The target was a thioesterase domain-containing protein from Streptococcus.

Target sequence: MSDNHLHEIRVFENFDMVSFEKGHVIVTTEVVDKSLNYYGFAHGGYIFTLCDQISGLVSISTGFDAVTLQSSINYLKSGKLGDTLLIDGRCVHDGRTTKVVDVTVTNQLKQEVAKATFTMFVTGKRKDD

Starting nanobody, numbered sequentially along the chain: QVQLQESGGGLVQAGGSLRLSCAASGGTVRPFIMAWFRQAPGKAREFAAGIDTLEPTIDYEDSVKGRFTISRDNAKNTMYLQMNSLKPEDTAVYYCAAGWGLLGAILSSERNYKYWGKGTQVTVSS

The two are predicted to dock like this:
Amino acid sequence: MSDNHLHEIRVFENFDMVSFEKGHVIVTTEVVDKSLNYYGFAHGGYIFTLCDQISGLVSISTGFDAVTLQSSINYLKSGKLGDTLLIDGRCVHDGRTTKVVDVTVTNQLKQEVAKATFTMFVTGKRKDD
Amino acid sequence: QVQLQESGGGLVQAGGSLRLSCAASGGTVRPFIMAWFRQAPGKAREFAAGIDTLEPTIDYEDSVKGRFTISRDNAKNTMYLQMNSLKPEDTAVYYCAAGWGLLGAILSSERNYKYWGKGTQVTVSS
């Protein structure tokens, strides 16, 4: 890495869409070296970005565009290079103005890596073809 | 999982037209983004055109704008590239690519595409 103390963190370079249903989106991804922190574990920002992106997709799956209003995340176990992470997002409140999305991140051993809650602010209704 | 099959390539005179097709099959969830990339002899593969049906957008590489039109038939799970006013510089292997590309995905970035076809040759003679 250059002498720059910041380094690039990459998200969604590899993933599979497991499910895309109304109010419920599941993806998997593999932790790669570009997603690690200085200690060699999955960067907290990488994990958060996975959760935030899935929360957006959950909102879309309900027929609405939305942006993140508020979130909280707990990091429960380190992600390691080569881990397969499963990101499971569920809409738990489907309101007119706000949607609340719970996100759980688990590894290939079904251990919880992170849990998050996102409050999404609805910005518009989507037109489906 | 997802399989892509290109068709429609061939030899055409400069100024002519071709229509490429890419049929997608397999997988449990349809790809949200699809694109055409091309690789001329001795050159790096480069973006030509892409389409996103989740955040509905279309993007073109500058040199093909106004001449190429990308479209997608979701019922047939097939993407098309109508190529008009073809130039010798358009000669390349054209690859179909597909992925889910999350919110804000840049259609021109190869890393957003997990699945790739084998390519179809387009040759434009002068």

All structures were computed models, and the binding outcomes were predictions drawn from them rather than measurements.

In trial 1, Leu103Trp + Lys114His was predicted to bind worse than the starting design. In CDR3, Leu103 had rested against target Gly56, Leu57 and Ile60 and made a backbone hydrogen bond to Gln53, while Lys114 formed a salt bridge with target Asp16. The variant could not be placed reliably, but extra bulk and a lost charge were both plausible costs.

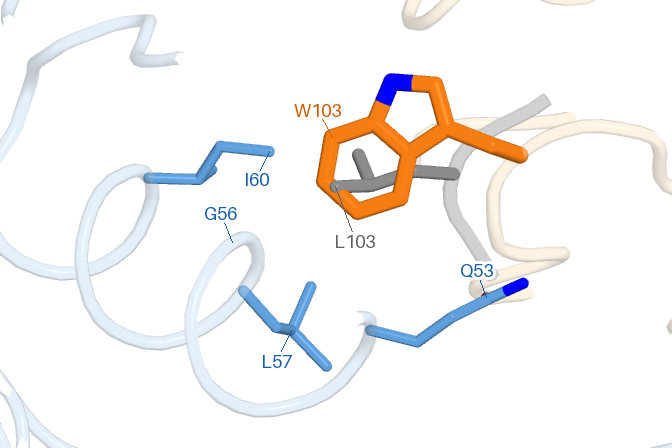
Leu103Trp near target Gln53, Gly56, Leu57 and Ile60, with the old side chain gray, the new one orange and target residues blue. The close-ups each come from a single predicted structure, whose polar contacts are dashed; only those that persist from model to model count as bonds in the text.

Computed binding went down with Leu54Met + Leu102Gly in trial 2. Leu54 in CDR2 had touched target Ile60 and hydrogen-bonded through its backbone to Arg126. Leu102 had lain against target Phe12, Phe15, Gln53 and Leu57, a largely hydrophobic patch that glycine could not fill. The new pose was uncertain.

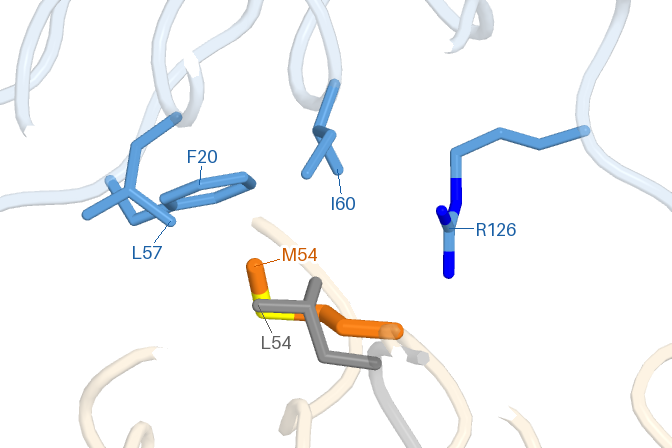
Leu54Met near target Phe20, Leu57, Ile60 and Arg126.

Trial 3, Val29Ile + Leu54Phe + Trp100Arg + Tyr115Asn, gave a large predicted loss. Val29 in CDR1 had contacted target Met17 and Ser19, and Trp100 had covered target Phe15 and Met17. Putting a charge on that nonpolar surface may have hurt, although no dependable pose emerged and no mutation was isolated.

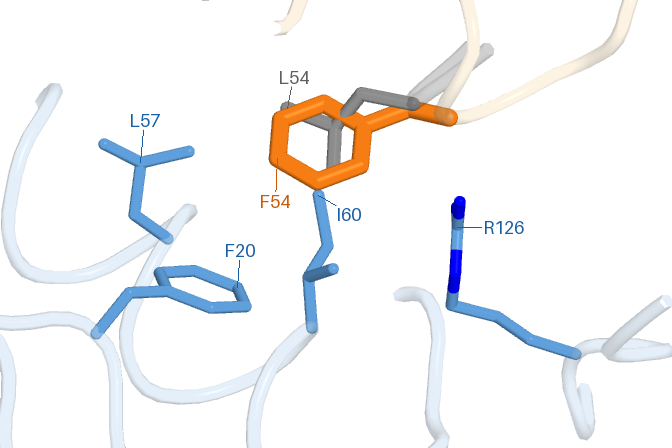
Leu54Phe, overlaid on the earlier pose, near target Phe20, Leu57, Ile60 and Arg126.

Thr53Asn + Gly101Leu + Leu102Phe + Leu103Met, in trial 4, was far inferior by the score. Thr53 and Gly101 had only grazed target Arg126 and Phe15, respectively. The added bulk at binder positions 101 and 102 may have crowded CDR3 against the target, but the model was too uncertain to show this.

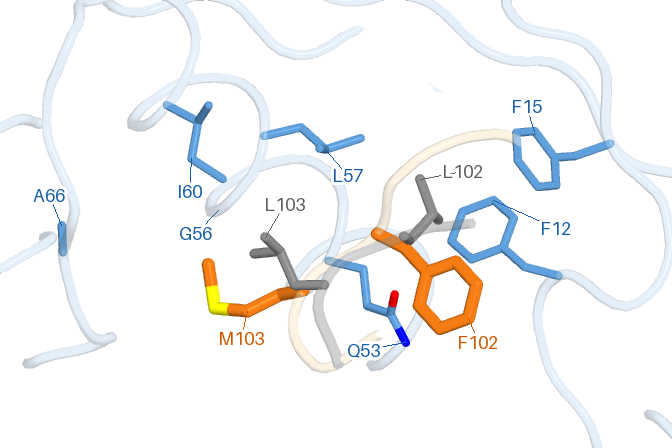
Leu102Phe and Leu103Met near target Phe12, Phe15, Gln53, Leu57 and Ile60.

In trial 5, Leu54Pro + Pro56Arg + Leu103Phe + Tyr115Phe left computed binding about level. The nanobody shifted: Pro54 leaned on target Arg126, Arg56 approached the like-charged target Lys127, and neither new phenylalanine held a steady contact. Binder Val29 and Phe32 lost target Met17, and Trp100 lost target Phe15. New hydrogen bonds from binder Thr28 to target Glu21 and Lys22 perhaps compensated. The starting nanobody remained the working design.

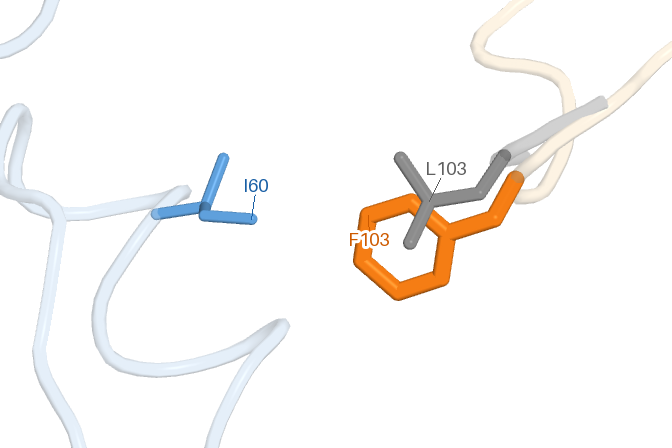
Leu103Phe near target Ile60, with the old binder overlaid on the new pose.

Val29Leu + Thr53Ala was predicted to bind much worse in trial 6. Leucine may have fitted poorly where valine had met target Met17 and Ser19. With no trustworthy pose, the contacts did not explain so large a drop from such modest changes.

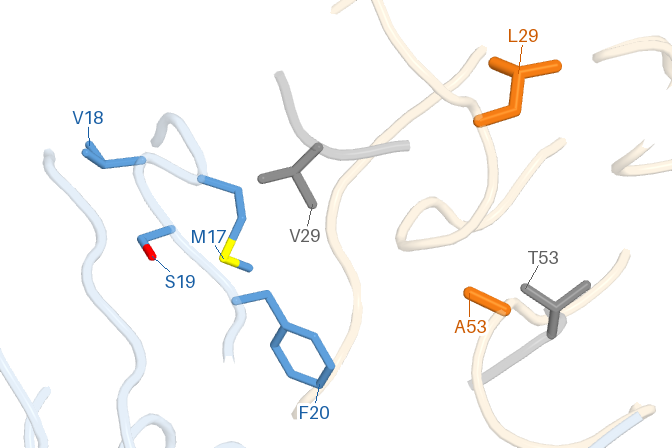
Val29Leu + Thr53Ala, overlaid on the earlier pose, with target Met17, Val18, Ser19 and Phe20.

Trial 7 combined Val29Leu + Leu103Phe + Ala105Gly + Arg111Ser, and computed binding went down. Ala105 had made no lasting contact, whereas Arg111 had formed a salt bridge with target Glu13 while sitting near the like-charged Arg10. Serine gave up both the attraction and the repulsion. The placement was unreliable and the cause unresolved.

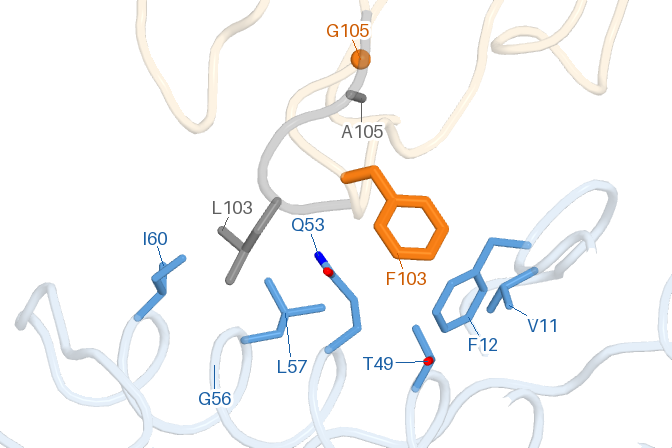
Leu103Phe and Ala105Gly near target Phe12, Gln53, Gly56, Leu57 and Ile60.

A large predicted loss followed Phe32Val + Gly101Tyr in trial 8. Phe32 in CDR1 had reached target Met17 and Phe20, which the shorter valine might miss. Tyrosine also introduced a ring beside target Phe15, where glycine had needed little room. No clear pose was available to test either explanation.

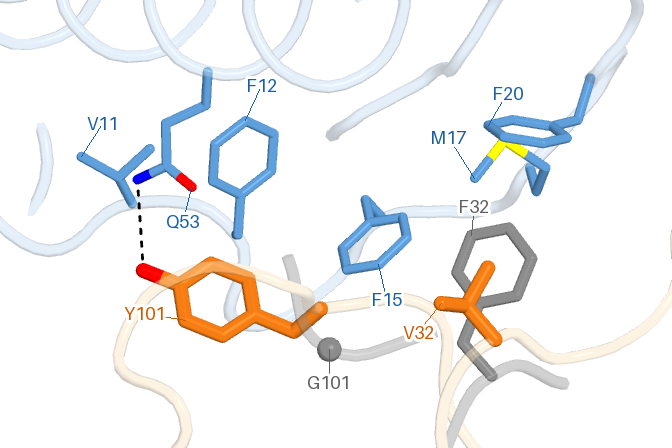
Phe32Val and Gly101Tyr near target Phe12, Phe15, Met17 and Phe20.

In trial 9, Thr28Lys + Pro56Lys was predicted to bind better. Pro56 had only brushed target Arg126, but Lys56 hydrogen-bonded to the backbone of target Lys127 and formed a salt bridge with Asp129. Lys28, like the threonine before it, made only marginal contact with target Val18. The contacts thus pointed to Lys56, though it was not tested alone. This variant became the working design.

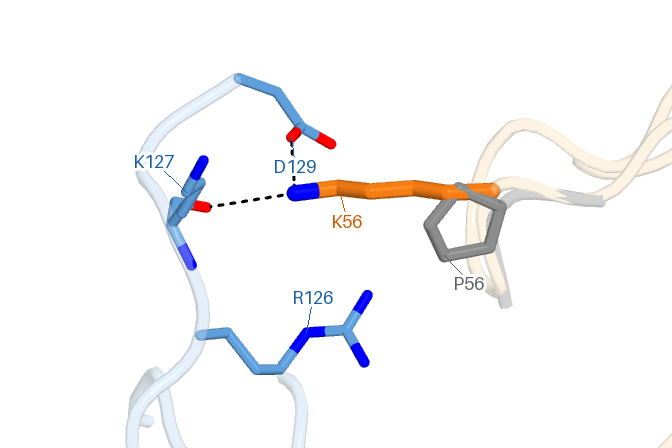
Pro56Lys near target Arg126, Lys127 and Asp129.

Val29Gly + Leu54Met + Glu55Arg + Leu102Ile, in trial 10, was far inferior to that design by the score. Glycine removed a side chain that had contacted target Met17, Ser19 and Phe20, and isoleucine moved the branch point of the residue facing target Phe12, Phe15 and Gln53. Either could have loosened the fit, but the variant's position was poorly defined.

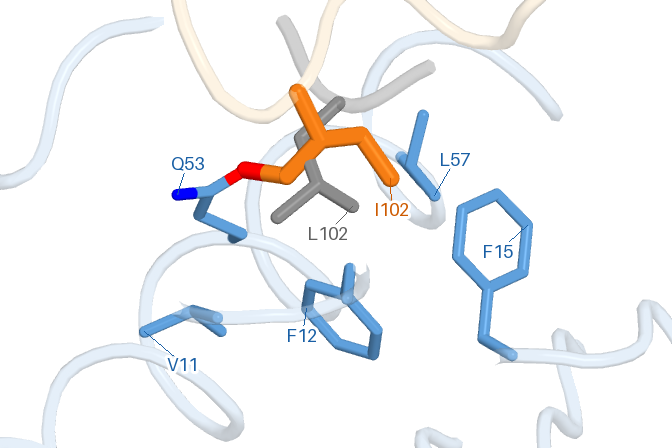
Leu102Ile near target Val11, Phe12, Phe15, Gln53 and Leu57.

Trial 11, Lys28Arg + Val29Ser + Glu55Arg + Tyr115Thr, brought a predicted loss. Ser29 traded valine's packing for a hydrogen bond to the backbone of target Phe20, and Thr115 lost tyrosine's hydrogen bond to target Asp16. Arg28 made only glancing contacts, and Arg55 no steady ones. Binder Leu103 also moved from target Gln53 and Gly56 toward Phe12 and Glu13. The new contacts apparently did not offset the lost ones.

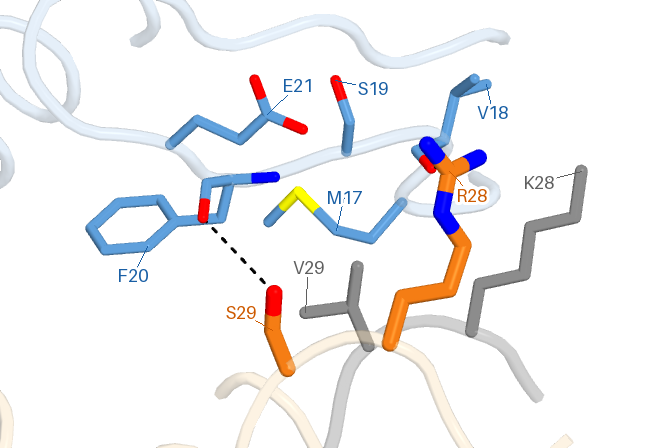
Val29Ser and Lys28Arg near target Met17, Val18, Ser19, Phe20 and Glu21.

With Glu55Arg + Leu103Ile in trial 12, computed binding was essentially unchanged. Binder position 55 stayed clear of the target. Ile103 gave up leucine's contacts around target Gln53 and Leu57 and settled against Phe12, while binder Leu102 lost target Gln53. One hydrophobic resting place seemed to substitute for another, and the pair was not kept.

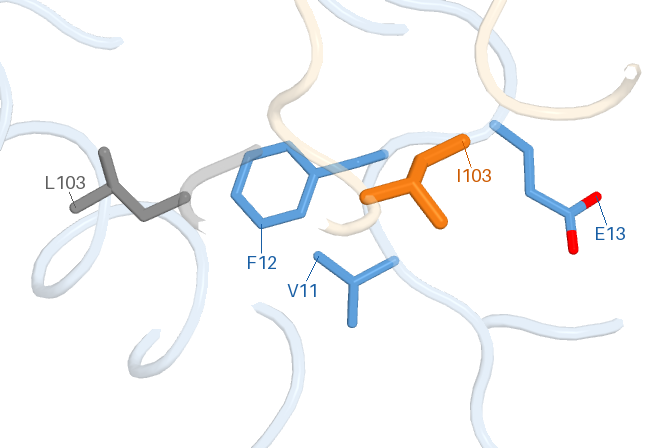
Leu103Ile near target Val11, Phe12 and Glu13, with the old binder overlaid on the new pose.

Computed binding fell sharply in trial 13, with Leu54Ala + Lys56Arg + Leu103Val + Tyr115Phe. The mutations shortened both leucines that had touched target Ile60, replaced the lysine paired with target Asp129, and removed the hydroxyl available to target Asp16. An unreliable pose left their separate effects unknown.

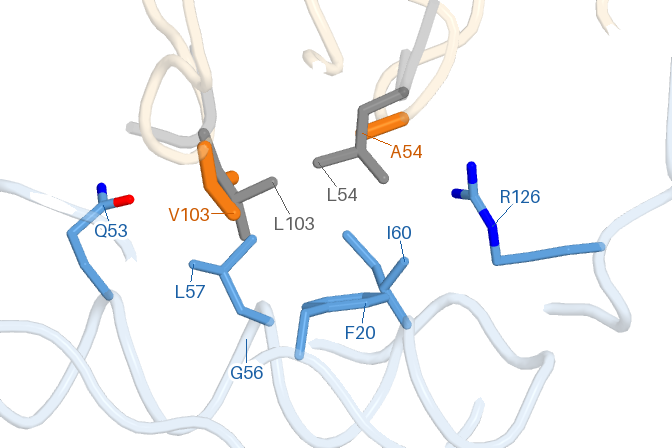
Leu103Val and Leu54Ala near target Gln53, Leu57, Ile60 and Arg126.

In trial 14, Val29Ile + Arg111Met was predicted to bind far worse. In the working design, Arg111 had formed salt bridges with target Glu8 and Glu13, which neutral methionine could not replace. Isoleucine may also have sat badly against target Met17, Ser19 and Phe20. The model offered no firm placement to distinguish these possibilities.

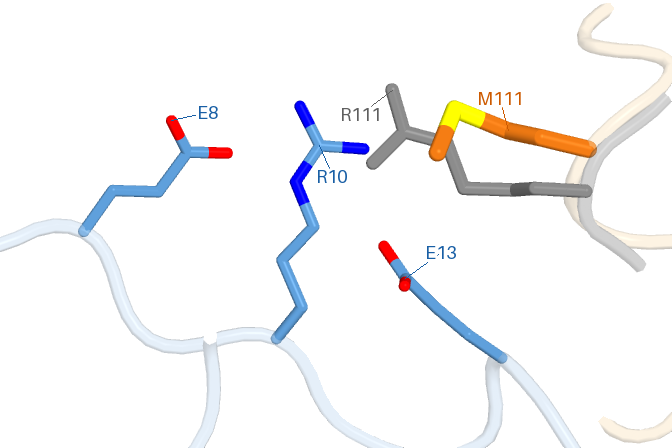
Arg111Met near target Glu8, Arg10 and Glu13.

Leu54Asp + Lys56Glu produced a large predicted loss in trial 15. Aspartate put a charge where leucine had met the nonpolar target Ile60, and glutamate reversed the charge that had paired with target Asp129. Both were chemically unfavorable on the earlier pose, although the variant's own pose was in doubt.

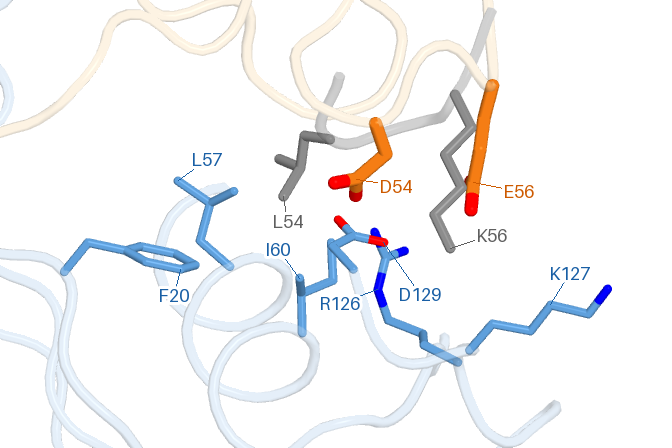
Leu54Asp and Lys56Glu, overlaid on the earlier pose, near target Leu57, Ile60, Arg126, Lys127 and Asp129.

For Val29Tyr + Glu55Arg + Leu103Ile + Gly104Tyr, in trial 16, computed binding went up. Tyr29 kept valine's packing and added hydrogen bonds to target Glu21 and the Phe20 backbone. Ile103 nestled against target Val11, Glu13, Phe15 and Gln53, with a backbone hydrogen bond to Glu13. Tyr104 touched the target only lightly, and Arg55 made no stable contact. Binder Phe32 and Leu54 gained target Leu57, while Leu102 lost target Phe12 and Arg111 lost its bridge to target Glu13. Because Glu55Arg + Leu103Ile had been neutral, the gain probably required one or both tyrosines. All four mutations were carried forward.

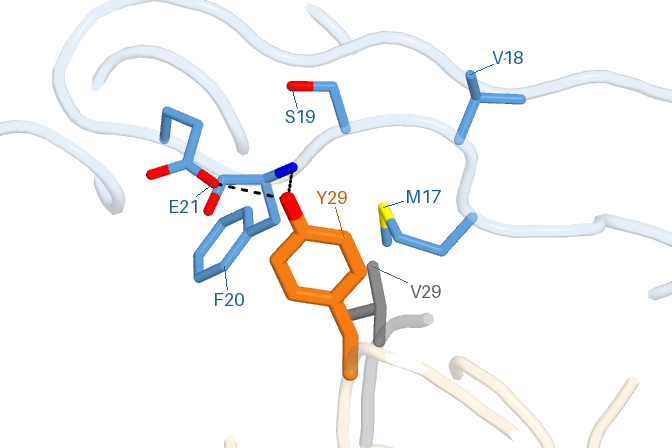
Val29Tyr near target Met17, Val18, Ser19, Phe20 and Glu21.

Trial 17, Arg111Ser + Asn112Ser, gave a predicted gain and was adopted. Arg111 had been left near the like-charged target Arg10 without a salt bridge, and both serines merely skimmed target Glu13, as Asn112 had. Relief of repulsion was a plausible explanation. Arg111Ser had also been part of the predicted loss in trial 7, but there it removed a salt bridge and came with other mutations.

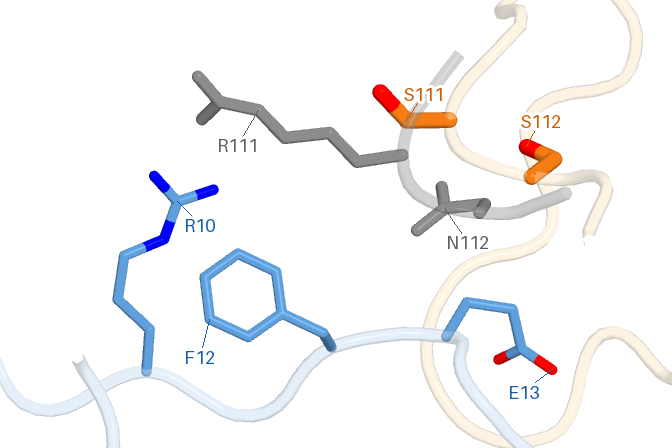
Arg111Ser and Asn112Ser near target Arg10, Phe12 and Glu13.

The best design overall carried Thr28Lys + Val29Tyr + Glu55Arg + Pro56Lys + Leu103Ile + Gly104Tyr + Arg111Ser + Asn112Ser. It was far superior to the start by the score, and its interface was modeled with confidence.

Final sequence: QVQLQESGGGLVQAGGSLRLSCAASGGKYRPFIMAWFRQAPGKAREFAAGIDTLRKTIDYEDSVKGRFTISRDNAKNTMYLQMNSLKPEDTAVYYCAAGWGLIYAILSSESSYKYWGKGTQVTVSS

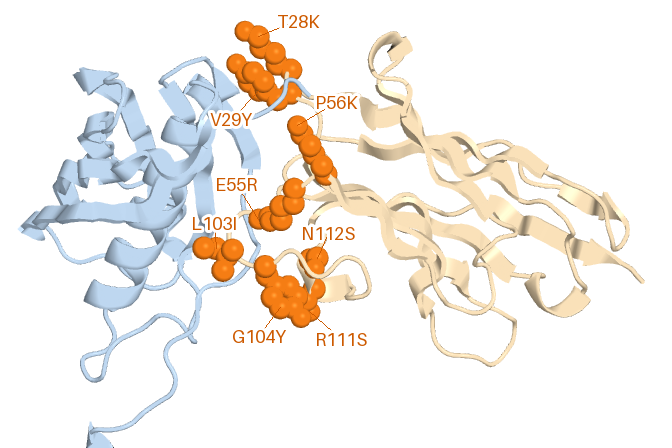
The final complex, with the target pale blue, the binder pale orange and side chains that differ from the start as orange spheres.

Overall, the predictions favored hydrophobic coverage of target Val11, Phe15, Met17, Phe20 and Leu57, supplied by binder Tyr29, Phe32, Leu54, Trp100, Leu102 and Ile103. Polar contacts bordered this patch in the final model. Binder Lys28 and Tyr29 engaged target Glu21, Lys114 and Tyr115 engaged target Asp16, and the backbone of binder residues 101 to 104 hydrogen-bonded to target Glu13. Binder Leu54 and Lys56 held target Arg126 and Lys127, although the salt bridge to Asp129 was no longer seen.

The predictions also favored glycine at binder position 101 and a small neutral residue at 111 once arginine there had lost its acidic partners. They disfavored variants that replaced Phe32, Trp100 or Leu102, put acidic residues at binder positions 54 and 56, or used a small or aliphatic substitute for Val29. Because every trial combined mutations, these preferences remained inferences about the individual positions.